Mutations in a nanobody against a bacterial hydrogenase maturation protease

The target, a bacterial hydrogenase maturation protease: MSDSDVRPIVIGLGNPILTDDAIGWRVADVVRNALAPDLQVDIVQVCLGGLSLAEMLVDYHRAIIIDAIMTRDGQPGTVYHLHLTDLPGTLNSASAHDTNLTTALNALRRLGAVVPADGAIEFVAIEAQDVLTFSETCTPAVEASIPSAANTVLRLLGGDSSAS

The starting nanobody, numbered sequentially along the chain: QVQLVESGGGLVQPGGSLRLSCAASGFTLSDHLMSWVRQAPGEGFEWVSSINVNGITFDGDSAKGRFTTSRDDAKNTLYLQMSNLQPEDTGVYYCATEDEPGPNQPQISWGQGTQVTVSS

A model of the two together, with the target as the first chain:
Amino acid sequence: MSDSDVRPIVIGLGNPILTDDAIGWRVADVVRNALAPDLQVDIVQVCLGGLSLAEMLVDYHRAIIIDAIMTRDGQPGTVYHLHLTDLPGTLNSASAHDTNLTTALNALRRLGAVVPADGAIEFVAIEAQDVLTFSETCTPAVEASIPSAANTVLRLLGGDSSAS
Amino acid sequence: QVQLVESGGGLVQPGGSLRLSCAASGFTLSDHLMSWVRQAPGEGFEWVSSINVNGITFDGDSAKGRFTTSRDDAKNTLYLQMSNLQPEDTGVYYCATEDEPGPNQPQISWGQGTQVTVSS
Repeated sequence: MSDSDVRPIVIGLGNPILTDDAIGWRVADVVRNALAPDLQVDIVQVCLGGLSLAEMLVDYHRAIIIDAIMTRDGQPGTVYHLHLTDLPGTLNSASAHDTNLTTALNALRRLGAVVPADGAIEFVAIEAQDVLTFSETCTPAVEASIPSAANTVLRLLGGDSSAS
Repeated sequence: QVQLVESGGGLVQPGGSLRLSCAASGFTLSDHLMSWVRQAPGEGFEWVSSINVNGITFDGDSAKGRFTTSRDDAKNTLYLQMSNLQPEDTGVYYCATEDEPGPNQPQISWGQGTQVTVSS
């Protein structure tokens, strides 16, 4: 395990066989392959939520979570950049995979675990069209979003050493 | 207005090479994330490769090791160099850009596409 004191974690959430619910995994793979070999980043893909997801953030100071989202009025393929603190008030619905994440993080903090501050937990969320059909291929609009979503993650990672 | 025109497609034998071009007008190509996407007959879209404003390329699984995306800023043109082409690479190839990076709305501009056919 490399020096985790300064490295962020990137988490691709989803289920790779449920059409657009695979988007977090797909984008995480693209990011992994595009990173410079010497960049200190942990990248994982999981189909988890709640406490299990929160436990993955223990001892990190920053996290980027890539996930599918469905909103009432969203256009499939739209890429959002949000903080954890933005989710309840920004979108008409939350991702099923990040339900109870705030509650789980607070429970871990009460137990003395070190997790990132809520403002240091960011989402790159992609508006999905279909997360229920059995398919290994995303819908066309979501497929088209992969490079934009991956580029968004890379921009966030490329700025992690800046003084801003 | 943004306009993208793909060219360079054609019929090739398996193992052959092609270079696709995408001429951009109405915007500066190097200020945007640029992508190649393809659609095989009877199948969905597949993302092929992209290049961002910093010149970093991202490759889809099918393109890795065989296709190279590049751009010529003086000509405002995007390229896809394809090598070792196989029948599975047959399809219509599109170049695409987004109007602005960010969380607002995707504003994807597409060209009309160029046909690549790899004889089997």

All structures and binding outcomes here were predicted in silico, not measured.

Mutant 1. Asn52Tyr lowered the predicted affinity relative to the starting nanobody, which remained the reference. Asn52, in the binder's CDR2, had formed a hydrogen bond to target Asn151, and the mutant could not be placed reliably on the target. A long aromatic side chain probably could not reproduce the bonding geometry of the short amide.

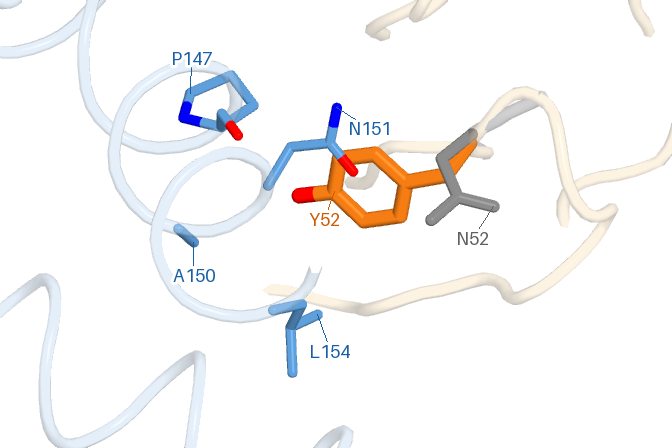
Asn52Tyr is overlaid on the reference pose, with the old side chain gray, the new one orange, and target Pro147, Ala150, Asn151 and Leu154 blue. Here and below, any dashes link polar atoms that lie close in one sampled model; the text counts only contacts that most of the models share.

Mutant 2. Gly102Ser was disfavored by the calculation and was dropped. This CDR3 glycine had only grazed target Val79, too little contact to explain why the mutant lacked a well-defined binding mode. Glycine permits backbone angles that are costly for other residues, and the loop may have needed that freedom.

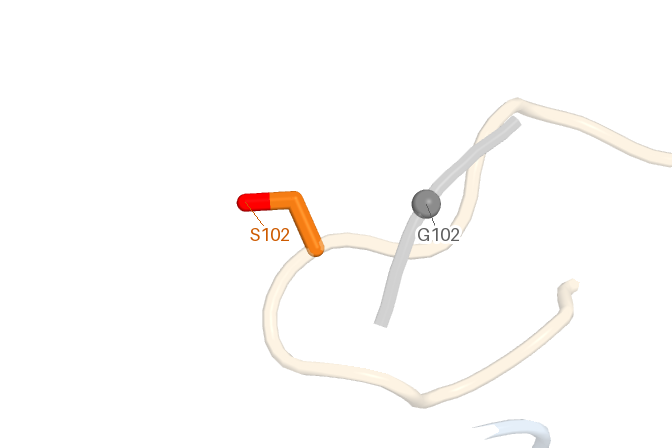
Gly102Ser is superimposed on the reference pose, with no target residue near enough to be drawn.

Mutant 3. With Thr57Phe + Gly102Asp, the modelled interaction became weaker, and neither mutation was kept. Binder Thr57 had made marginal contact with target Ala34, as had Gly102 with target Val79, and the new complex was uncertain. A second loss on replacing Gly102 fitted a need for glycine, although the larger side chain at CDR2 position 57 could also have been responsible.

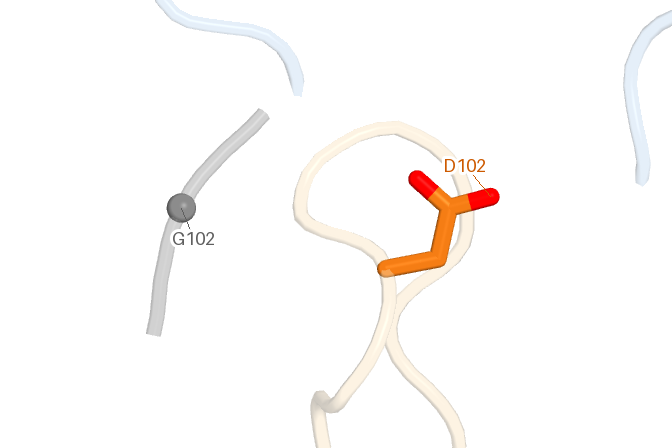
Gly102Asp is laid onto the reference pose, where no target residue lies close enough to appear.

Mutant 4. Ile56Phe + Ile108Leu raised the predicted affinity and became the reference. In CDR2, Ile56 had scarcely reached target Ala34, whereas Phe56 lay against target Ala34, Leu154 and Asp160. Binder Asn52 and Asn54 gained hydrogen bonds to target Asp160, and Asn54 added a backbone hydrogen bond with target Ser162, while binder Phe58 lost its contact with target Val30. Neither residue at CDR3 position 108 touched the target consistently. The contacts therefore pointed to position 56, but the two mutations were not tested apart.

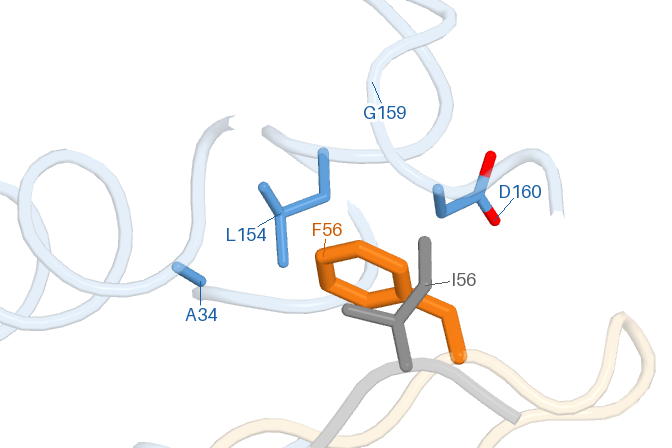
Ile56Phe is shown beside target Ala34, Leu154, Gly159 and Asp160.

Mutant 5. Predicted affinity fell sharply with Asn54Ala, and the reference was retained. Asn54 had linked CDR2 to the target's C-terminal tail through a hydrogen bond to Asp160 and a backbone hydrogen bond with Ser162. The mutant had no dependable binding geometry, plausibly because a methyl group cannot replace an amide as a hydrogen-bond partner.

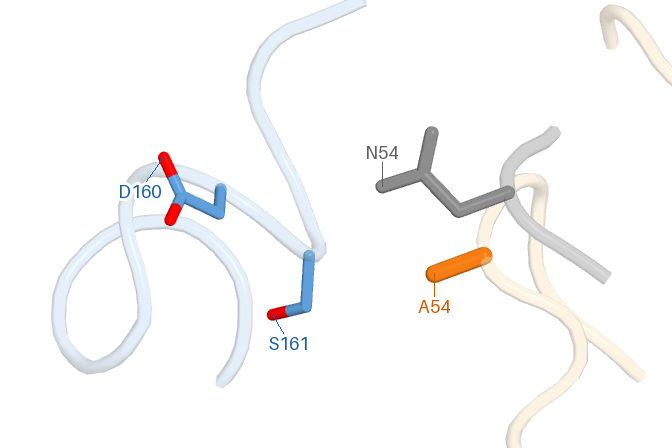
Asn54Ala appears with target Asp160 and Ser161.

Mutant 6. Leu33Ser + Ser50Ala was strongly disfavored by the calculation and was set aside. Leu33, in CDR1, had rested against target Asn151, while Ser50, in CDR2, had just brushed target Pro147. The mutant's placement was unresolved. Loss of the leucine's packing surface was a likely cause, though removal of the serine hydroxyl may also have mattered.

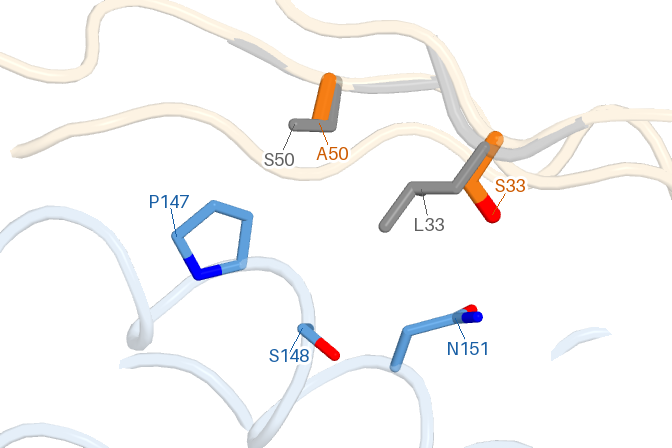
Leu33Ser + Ser50Ala is overlaid on the reference pose near target Pro147, Ser148 and Asn151.

Mutant 7. Ser50Ile + Glu100Ser made the modelled interaction much weaker and was not carried forward. Binder Ser50 had been at the edge of contact with target Pro147, and Glu100, in CDR3, had no persistent partner on the target. These sparse contacts did not explain why no convincing complex emerged. A branched isoleucine might have crowded the interface, or losing the glutamate might have altered the loop.

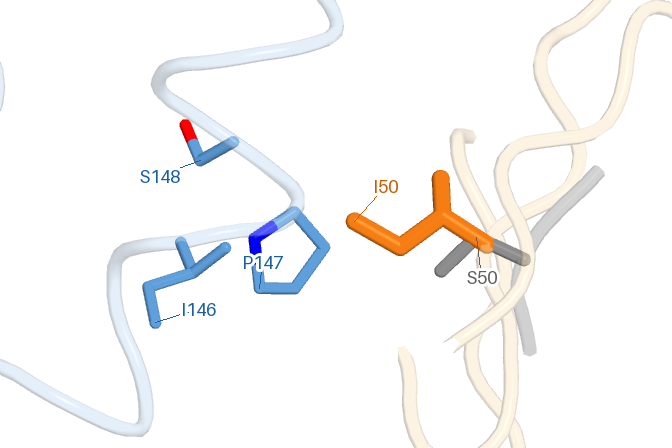
Ser50Ile is superimposed on the reference pose beside target Ile146, Pro147 and Ser148.

Mutant 8. Phe58Gly caused a large fall in predicted affinity, so the phenylalanine stayed. Its ring, projecting from CDR2, had covered Pro147, Ala150, Asn151 and Leu154 along a target helix. The glycine mutant could not be positioned with confidence. Glycine removes the whole side chain and loosens the backbone, and the result suggested that the ring was a principal anchor.

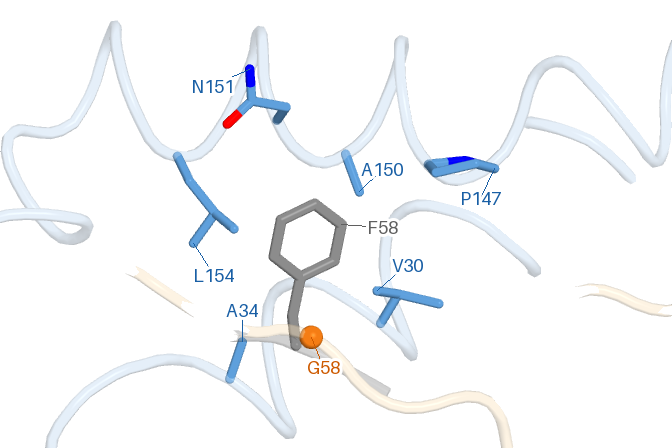
Phe58Gly is laid onto the reference pose among target Val30, Ala34, Pro147, Ala150, Asn151 and Leu154.

Mutant 9. Leu33Pro was heavily disfavored by the calculation, leaving the reference unchanged. Binder Leu33 had lain against target Asn151, and no reliable arrangement was found with proline. Like serine, proline lacks the reach of leucine, and it may also have distorted CDR1 by constraining the backbone and removing an amide hydrogen.

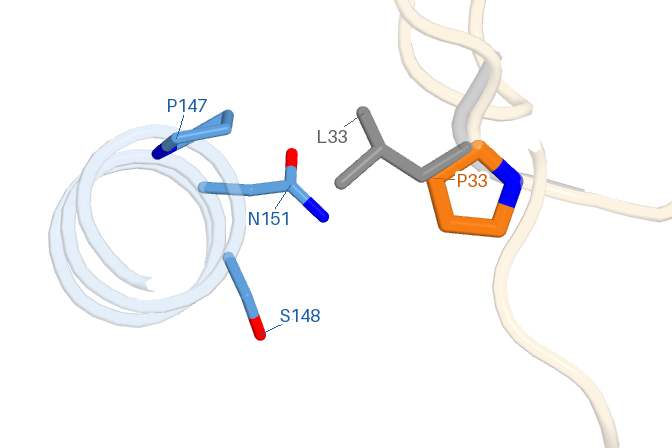
Leu33Pro is overlaid on the reference pose with target Pro147, Ser148 and Asn151.

Mutant 10. With Ser50Tyr, predicted affinity dropped steeply, and serine was retained. The binder's small serine had only skimmed target Pro147, and the tyrosine mutant had no clear binding mode. Light contact apparently did not imply room for a ring, which may have held the two surfaces apart.

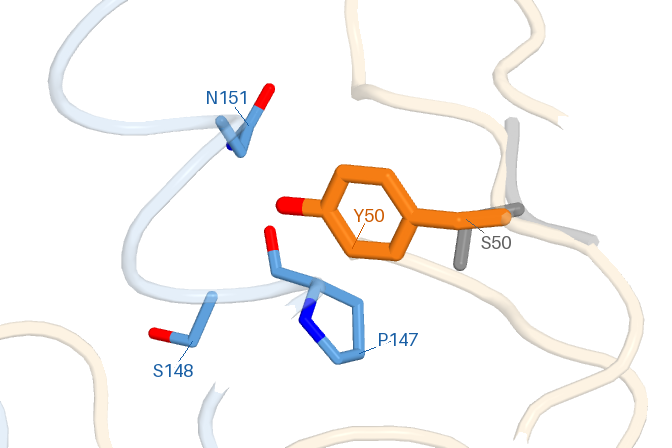
Ser50Tyr is superimposed on the reference pose next to target Pro147, Ser148 and Asn151.

Mutant 11. The modelled interaction weakened greatly with Asn52Asp, which was discarded. Binder Asn52 had formed hydrogen bonds to target Asn151 and Asp160, whereas the mutant's contacts could not be assigned. Aspartate has nearly the same shape but exchanges the amide donor for a negative charge. Lost hydrogen bonding and repulsion from target Asp160 were both plausible causes.

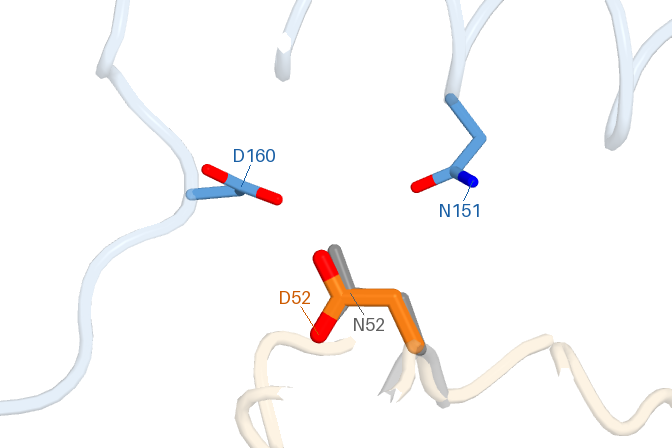
Asn52Asp is laid onto the reference pose beside target Asn151 and Asp160.

Mutant 12. Asn54Leu lowered the predicted affinity markedly and was not kept. Binder Asn54 had made hydrogen bonds with target Asp160 and Ser162, and with leucine the complex was poorly defined. Since neither alanine nor this bulkier nonpolar residue could substitute, the position seemed to depend on asparagine's polarity or backbone preferences more than on volume.

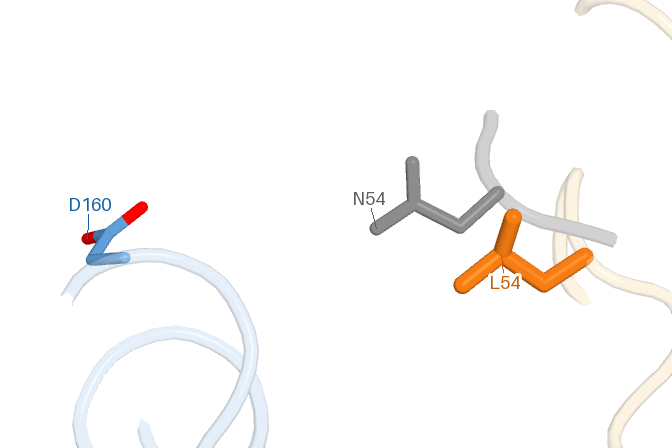
Asn54Leu is shown with target Asp160.

Mutant 13. Ser35Ile left the predicted affinity essentially unchanged, and the reference stood. In CDR1, isoleucine packed against target Pro147, which serine had hardly reached. Binder Pro103 also gained contact with target His81, but binder Asn54 lost its backbone hydrogen bond with target Ser162. The added packing and the lost bond may have offset each other.

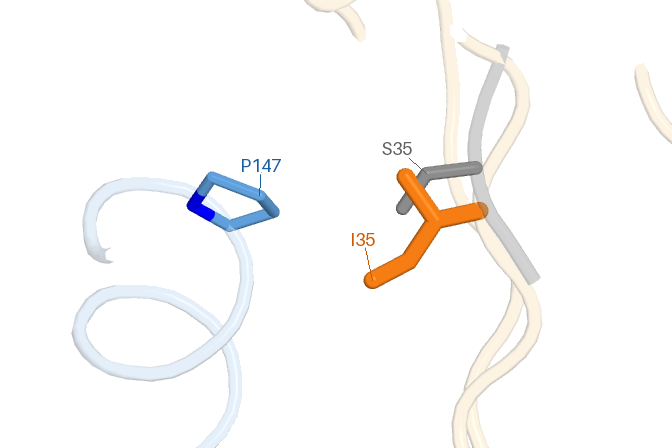
Ser35Ile appears next to target Pro147.

Mutant 14. Asn52Thr + Phe56Arg was strongly disfavored by the calculation, and both mutations were dropped. Binder Asn52 had bonded to target Asn151 and Asp160, and Phe56 had lain against target Ala34, Leu154 and Asp160. No trustworthy geometry remained to show whether arginine could pair with that aspartate. Threonine may have been too short to keep the bonds, or arginine ill suited to a partly nonpolar patch, but the effects could not be separated.

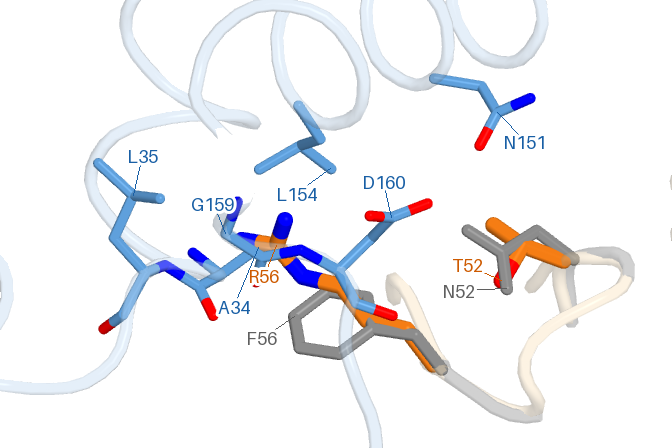
Asn52Thr + Phe56Arg is overlaid on the reference pose with target Ala34, Leu35, Asn151, Leu154, Gly159 and Asp160.

Mutant 15. With Pro106Val, the modelled interaction became stronger, and this mutant became the reference. Pro106, in CDR3, had only brushed target Thr78, whereas Val106 packed against target Val79 and formed a backbone-to-backbone hydrogen bond with it. Binder Asn104 gained a similar bond with target His81, and binder Gln105 and Phe45 met target Tyr80 and Pro140, respectively. In exchange, binder Phe56 lost contact with target Leu154, and Phe58 with target Ala150. Valine has the backbone NH that proline lacks and favors extended conformations, which probably let CDR3 pair with the target's strand.

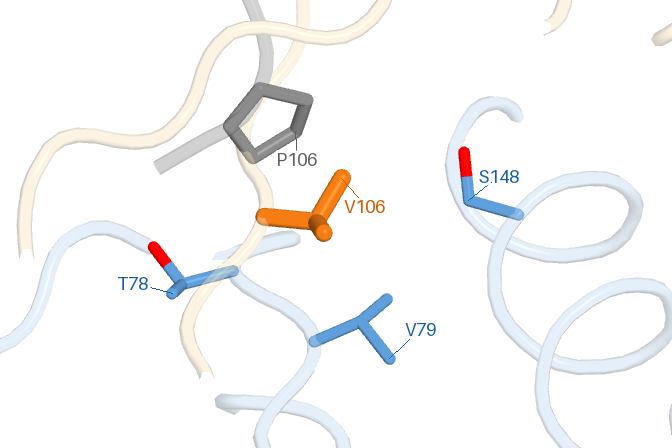
Pro106Val is shown with target Thr78, Val79 and Ser148.

Mutant 16. Asn104Asp + Leu108Asp brought a steep fall in predicted affinity and was set aside. In the reference, binder Asn104 had both packed against target His81 and bonded to its backbone, and Leu108 had come to rest on target Ala144. The mutant's orientation was uncertain. Burying a carboxylate against alanine could have been costly, as could adding two negative charges near an acidic target, but neither mutation was tested alone.

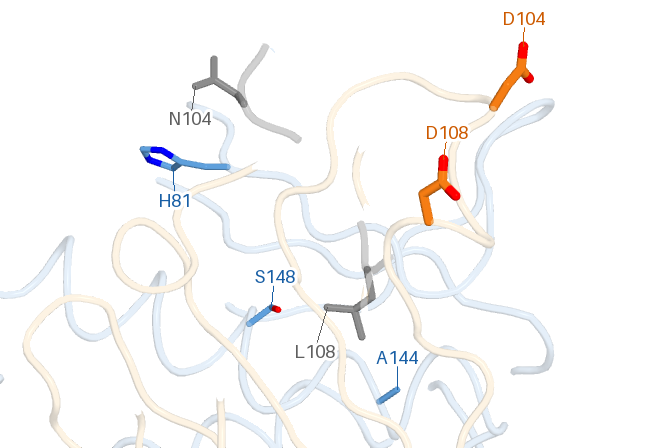
Asn104Asp + Leu108Asp is superimposed on the reference pose near target His81, Ala144 and Ser148.

Mutant 17. Phe56Leu was favored by the calculation and became the reference. Binder Phe56 had contacted target Ala34 and Ser162, whereas Leu56 lay against target Asp160. Binder Asn52 gained a hydrogen bond to the backbone of that aspartate, and binder Trp47 and Ser50 settled against target Glu143 and Pro147, respectively. The smaller hydrophobic side chain may have allowed CDR2 and the adjoining framework to sit closer to the target.

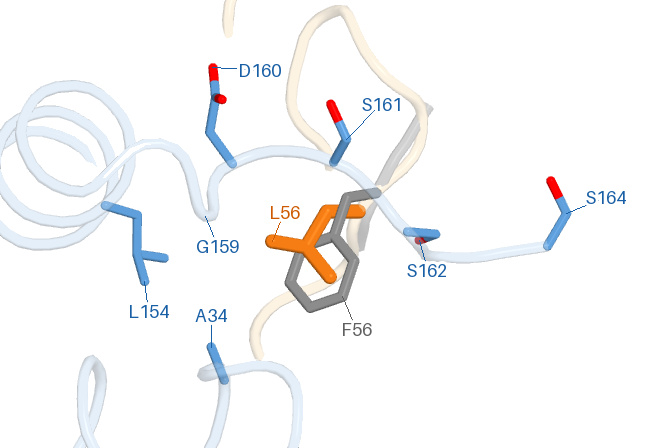
Phe56Leu appears among target Ala34, Leu154, Gly159, Asp160, Ser161, Ser162 and Ser164.

Mutant 17 was the best design overall, with a predicted affinity far above that of the starting nanobody. It differed from the start by Ile56Leu + Pro106Val + Ile108Leu.

Its sequence: QVQLVESGGGLVQPGGSLRLSCAASGFTLSDHLMSWVRQAPGEGFEWVSSINVNGLTFDGDSAKGRFTTSRDDAKNTLYLQMSNLQPEDTGVYYCATEDEPGPNQVQLSWGQGTQVTVSS

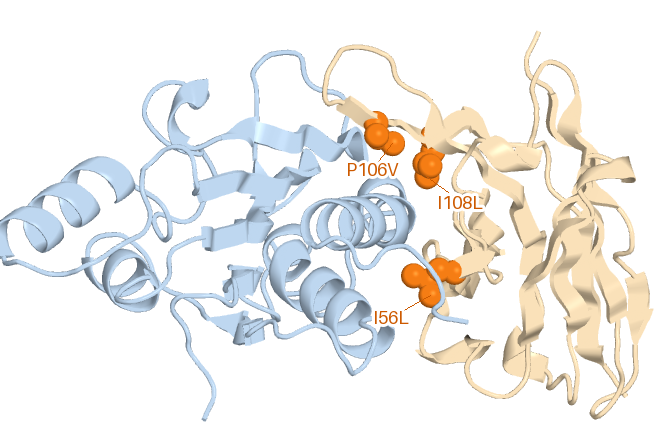
The whole final complex is shown with the target pale blue, the binder pale orange, and the side chains that differ from the start as orange spheres.

Against this target's helices, the predictions favored a broad hydrophobic surface. Binder Phe58 covered target Val30, Ala34, Pro147, Asn151 and Leu154, and binder Leu33 met target Pro147, Ser148 and Asn151. Both positions appeared to need their nonpolar bulk. Framework Val37, Phe45, Trp47 and Trp110 extended this surface but were never varied, and Leu108 joined it without being tested alone.

At the target's C-terminal tail, the predictions favored neutral amides at binder positions 52 and 54, able to form hydrogen bonds to target Asp160, with leucine preferred to phenylalanine at position 56. Along the target strand from Thr78 to His81, they favored a CDR3 able to pair through its backbone at positions 104 and 106, with valine in place of proline at 106.

The binder changes to avoid, by the same calculations, were proline at 33, loss of the ring at 58, replacement of either asparagine at 52 and 54, a bulky residue at 50, and substitution of Gly102. Charged residues at 56, 104 and 108 were also suspect, although each was disfavored only as part of a double mutant.